Tuning a minibinder against a polyketide cyclase

The starting design is a 77-residue minibinder that lays two helices against a polyketide cyclase from Pseudomonadota, mostly along a helical stretch of the target.

Target sequence: MTVRSVNHATIRVERTYDASPERVFAAWSSVEALLRWNAMGDDWHMAYDHFDFRVGGGEVFRFGKTGGETYISTGSYQDIVPNERIISAGTMRRETTPISSSIVTVDLAPAGKGCRLVLTEQAAFLDDEDKPEYRQAGWSAMLDNLGEALKNQGAPV

Starting binder: MVKKKKIDARKMSIDDFAHLIRKYQKKGYTLYLSKSKILKIVSDKEIIYVSMNDKNIEAAEFFIKYMGVYEWDEDEQ

On binder helix 1, Ile14 rests against target Glu133, Gln136 and Ala137, while Asp15 forms a salt bridge with target Arg15 and a hydrogen bond to Ser140. Binder His19, Arg22 and Lys26 continue this polar row, pairing with target Asp144, Asn145 and Glu148 respectively. On binder helix 2, Lys55 and Glu58 meet target Glu133, Phe62 covers target Tyr134, Ala137 and Gly138, and Tyr66 reaches target Trp44 and Tyr71.

All structures and binding outcomes here come from computation, and none has been measured.

1. I14R ranks lower than the starting design, which remains the parent sequence. The mutant cannot be placed reliably on the target, so it is only an inference that a long, charged arginine fits against target Glu133, Gln136 and Ala137 less well than compact isoleucine.

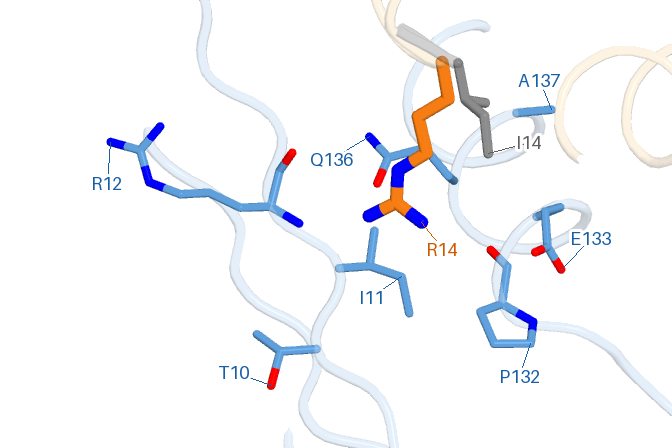
I14R overlaid on the parent's pose near target Glu133, Gln136 and Ala137, with the old side chain gray, the new one orange and target residues blue. These views use one predicted model apiece and draw its polar contacts as dashes; the text follows the consensus of the predictions, so the two can differ.

2. R22P with K55M is predicted to weaken binding. The original residues hydrogen-bond to target Asn145 and touch target Glu133, respectively, and the mutant's placement is uncertain. Proline may disrupt helix 1, though its effect cannot be separated from the methionine's.

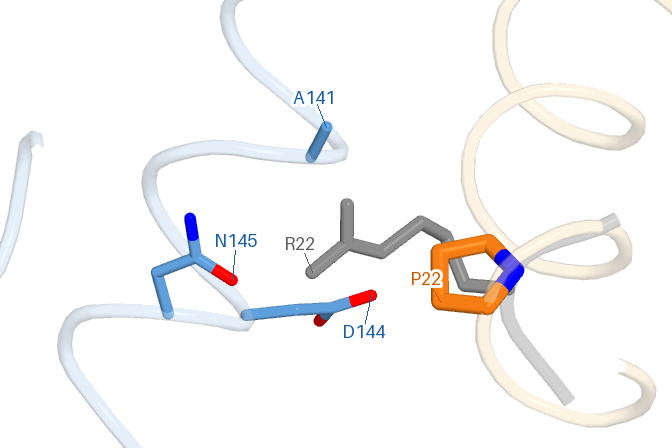
R22P overlaid on the parent's pose, beside target Ala141, Asp144 and Asn145.

3. With D15Y and E58I, predicted affinity is lower. The pair removes the acids that form salt bridges with target Arg15 and Lys131, and no dependable binding arrangement emerges. Either loss could contribute.

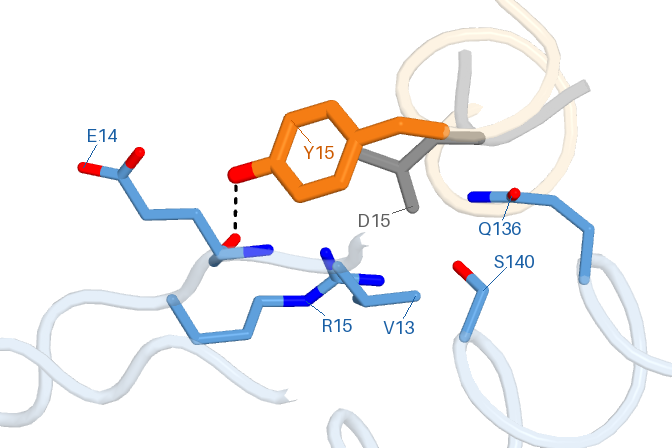
D15Y near target Arg15, Gln136 and Ser140.

4. A18H plus R22F is inferior by the score. Binder Ala18 only grazes target Ala137 and Ser140, but histidine might crowd that space, and phenylalanine cannot keep arginine's hydrogen bond to target Asn145. Without a trustworthy pose, both explanations are tentative.

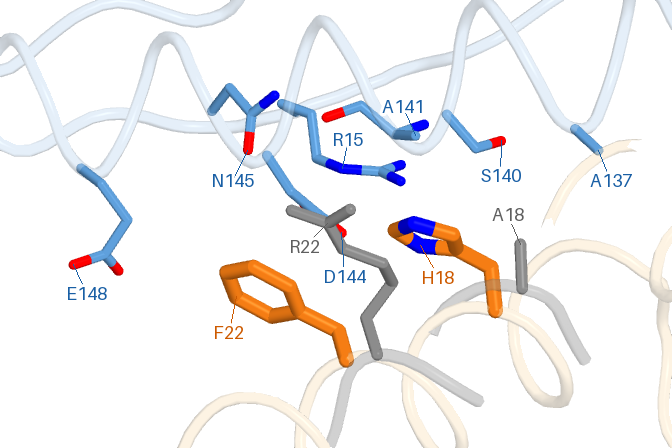
A18H and R22F with target Ala137, Ser140, Ala141 and Asn145.

5. I64H with Y66F ranks far higher and becomes the parent sequence. Binder residue 66 gives up its hydrogen bond to target Tyr71 but now nestles among target Trp44, Phe63 and Tyr71, while binder Met67 gains contact with target Ala141 and Met142. This aromatic patch plausibly prefers a ring without a hydroxyl. Binder position 64 makes no steady contact before or after, although an indirect contribution is possible.

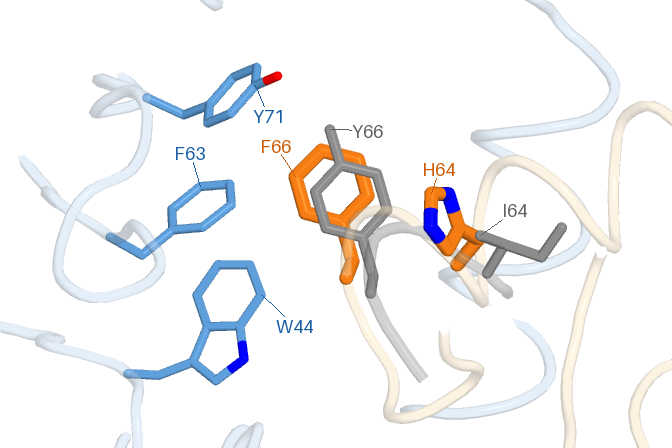
Y66F and I64H, with target Trp44, Phe63 and Tyr71.

6. Predicted binding is greatly reduced by I14L with R22M. Leucine changes the branching beside target Glu133, Gln136 and Ala137, and methionine replaces an arginine that touches target Ala141 and hydrogen-bonds to Asn145. The mutant's position is unresolved, as is each substitution's share of the loss.

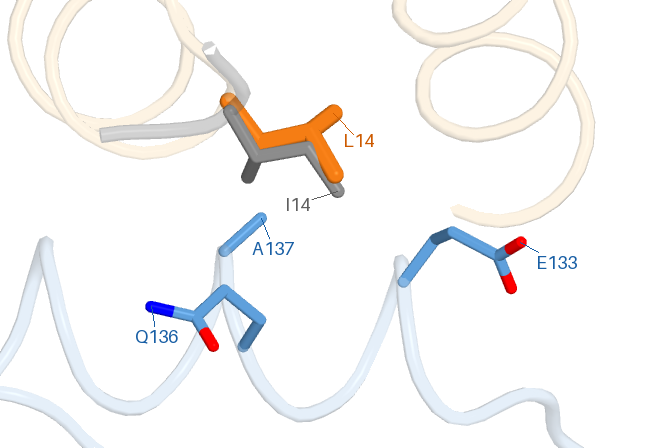
I14L beside target Glu133, Gln136 and Ala137.

7. D15H with E61I ranks far lower, and the complex is too uncertain to read new contacts from. Binder Glu61 only brushes target Tyr134, so losing Asp15's bonds to target Arg15 and Ser140 seems the likelier cause, though the pair cannot establish that.

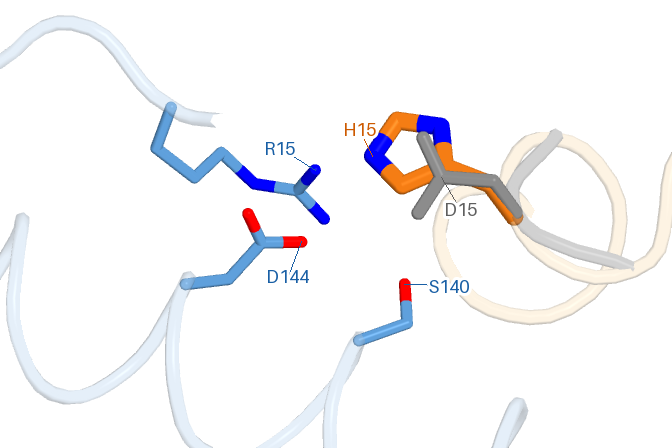
D15H overlaid on the parent's pose, near target Arg15, Ser140 and Asp144.

8. E58L with G68K is predicted to strengthen binding, and both are carried forward. Binder Leu58 loses the salt bridge to target Lys131 but still lies against it and Glu133, and adds target Tyr134. Binder Lys68 just reaches target Met40, where glycine had no steady contact, and binder Lys65 gains a hydrogen bond to target Tyr71. Broader nonpolar packing may outweigh the ion pair, but neither substitution is tested alone.

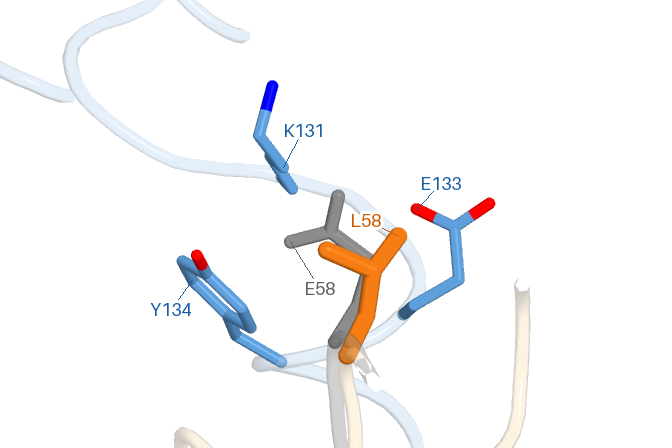
E58L with target Lys131, Glu133 and Tyr134.

9. F62W is superior by the score and joins the parent sequence. Tryptophan keeps the contacts with target Tyr134, Ala137 and Gly138 and extends to Ala141, while binder Phe66's contact with target Phe63 shows up again. The small alanines and glycine probably leave a shallow surface that a larger ring covers better.

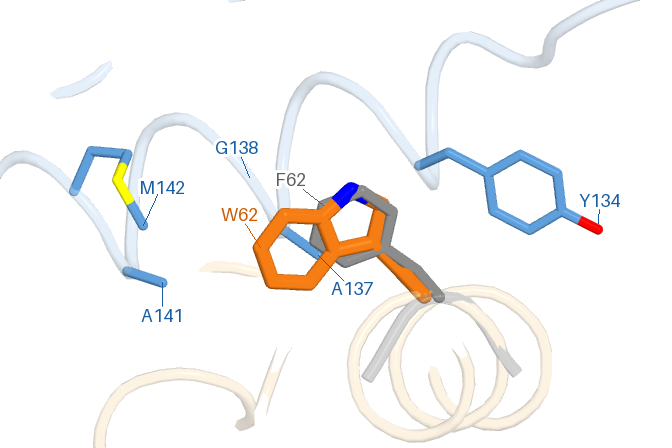
F62W against target Tyr134, Ala137, Gly138 and Ala141.

10. D75N leaves predicted binding essentially unchanged and is not kept. Neither side chain makes lasting contact with the target from this binder loop, which fits its charge mattering little.

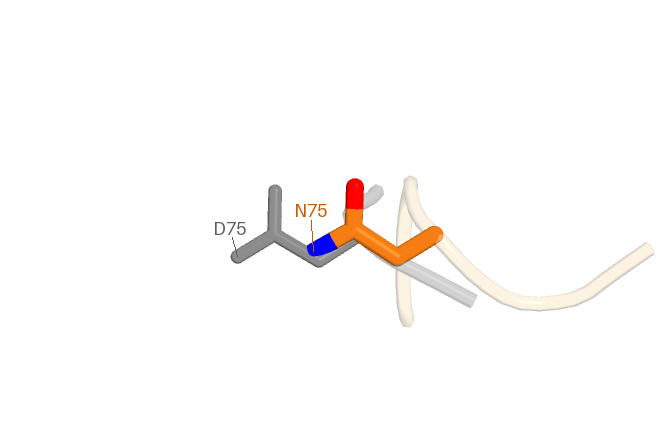
D75N, with no target residue close enough to draw.

11. W62Y lowers predicted affinity. Tyrosine still covers target Tyr134, Ala137 and Gly138 but, like the earlier phenylalanine, misses Ala141. That supports the inference that tryptophan's extra reach is what helps.

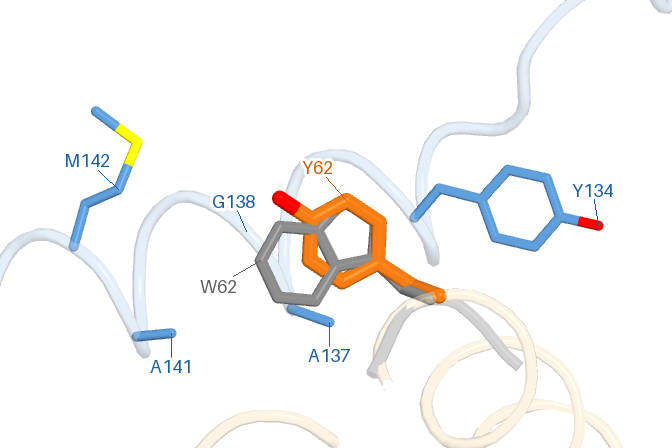
W62Y beside target Tyr134, Ala137, Gly138 and Ala141.

12. A18V with K65L ranks about the same, so the parent sequence stays. Valine turns a glancing contact into packing against target Ala137, Ser140 and Ala141, while leucine loses the hydrogen bond to target Tyr71. Among other shifts, binder Arg22 gains a salt bridge to target Asp144, and binder Phe63 leaves target Ala141. The gains and losses may cancel.

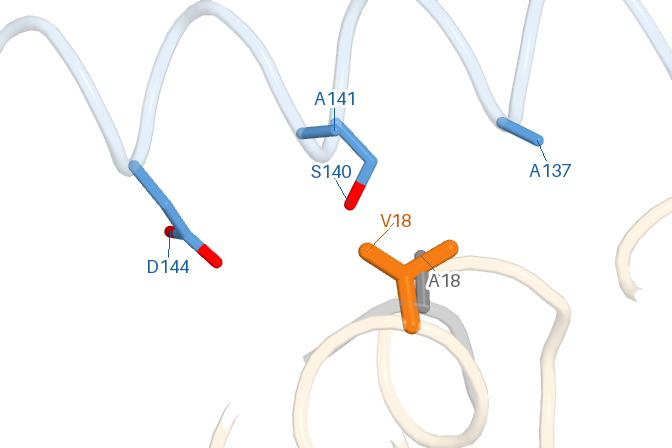
A18V near target Ala137, Ser140 and Ala141.

13. I14R with K68R is predicted to weaken binding sharply. Binder Arg14 gains a salt bridge to target Glu133 but loses Ala137, and binder Arg68 drops the contact that lysine now makes with target Gly41. Binder Phe66 also loses target Phe63, although it gains a backbone hydrogen bond to target Trp44. The new polar bonds apparently do not repay the lost packing.

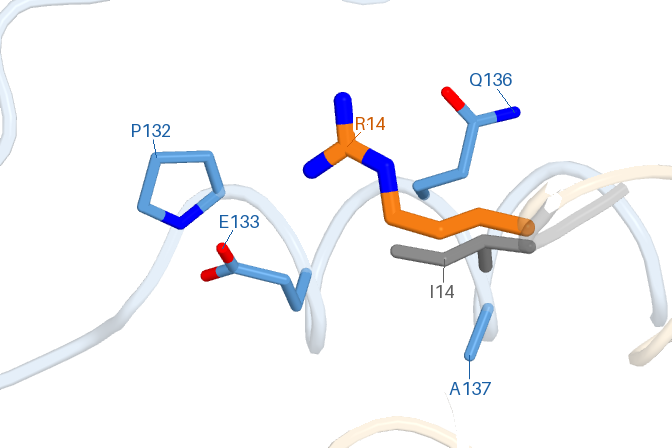
I14R with target Glu133, Gln136 and Ala137.

14. D15M with L58P is far inferior by the score and yields no credible docked structure. Methionine cannot reproduce aspartate's bonds to target Arg15 and Ser140. Proline may also distort helix 2 where leucine meets target Lys131, Glu133 and Tyr134.

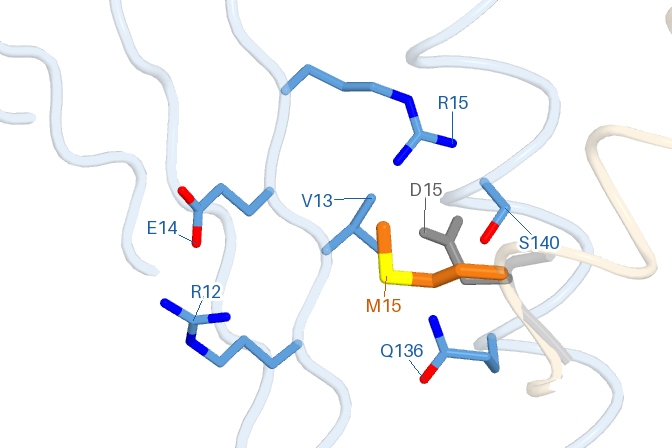
D15M overlaid on the parent's pose, near target Arg15, Gln136 and Ser140.

15. Predicted binding is improved by K26R, which enters the parent sequence. Arginine retains the packing and salt bridge with target Glu148, while lysine's close approach to target Lys151 disappears. Less repulsion between positive charges is a reasonable explanation.

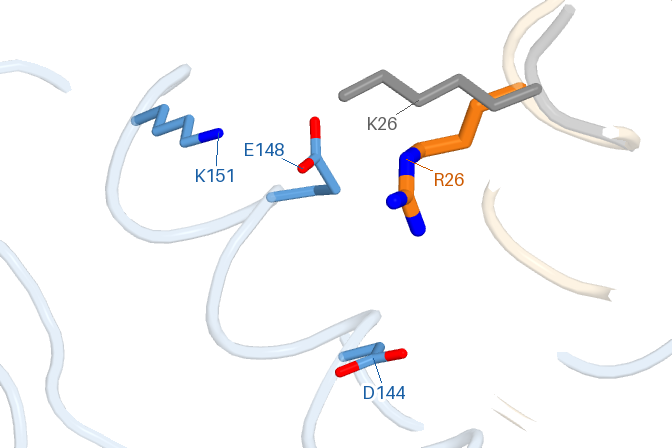
K26R with target Asp144, Glu148 and Lys151.

16. F63Y ranks far lower. Either ring at this binder position touches target Ala141. Elsewhere, binder Arg22 loses that alanine and binder Met67 gains target Met40. The hydroxyl may be hard to accommodate, but the contacts do not explain so large a drop.

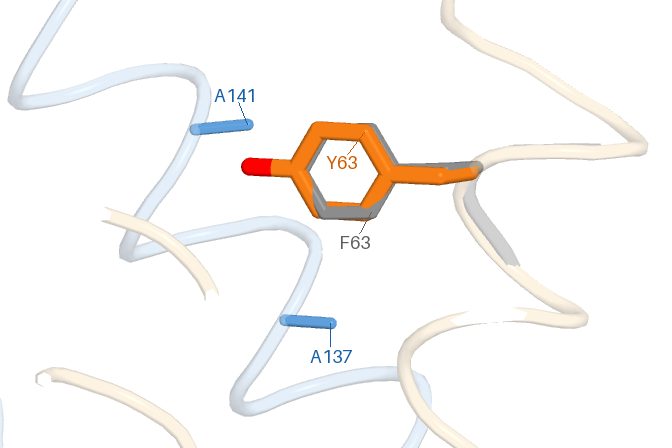
F63Y beside target Ala137 and Ala141.

17. With K68T, predicted affinity is much lower. Lysine rests against target Gly41, whereas threonine only skims it and Met40. Despite some new packing nearby, backbone hydrogen bonds are lost between binder Lys65 and target Trp44, and between binder Phe66 and target Gly41. The short, branched side chain may shift the end of helix 2.

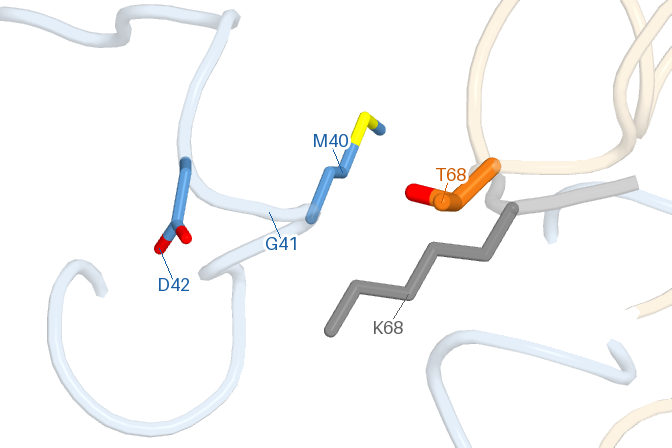
K68T near target Met40, Gly41 and Asp42.

The best design overall carries K26R, E58L, F62W, I64H, Y66F and G68K. It ranks far higher than the start, and its interface is predicted with confidence.

Final binder: MVKKKKIDARKMSIDDFAHLIRKYQRKGYTLYLSKSKILKIVSDKEIIYVSMNDKNILAAEWFHKFMKVYEWDEDEQ

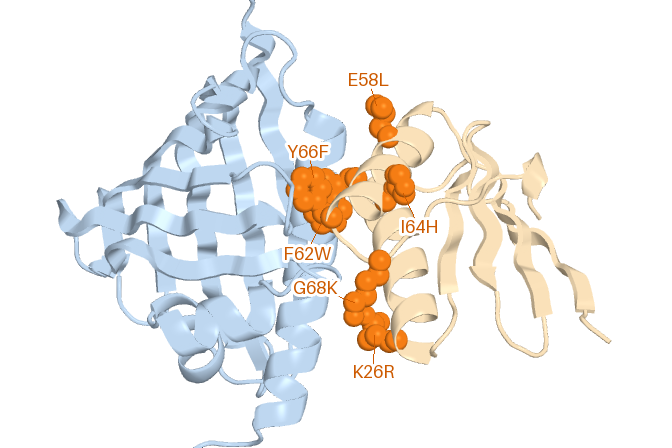
The final complex, with the target pale blue, the binder pale orange and side chains that differ from the start as orange spheres.

On binder helix 1, the predictions favor compact, nonpolar Ile14 followed by a polar row: Asp15 for target Arg15 and Ser140, His19 for target Asp144, Arg22 for target Asn145 and Arg26 for target Glu148. Every mutant replacing binder Asp15 or Arg22 ranks lower, though each carries a second substitution.

On binder helix 2, they favor nonpolar coverage: Leu58 beside target Tyr134, broad Trp62 across target Ala137, Gly138 and Ala141, phenylalanine at 63, and Phe66 in the target's aromatic patch. Support for binder Leu58 and Phe66 comes from paired substitutions. In the following binder loop, Lys68 is favored against target Gly41.

The changes to avoid in the binder, by these predictions, are arginine at 14, tyrosine at 62 or 63, threonine at 68 and probably proline within either helix.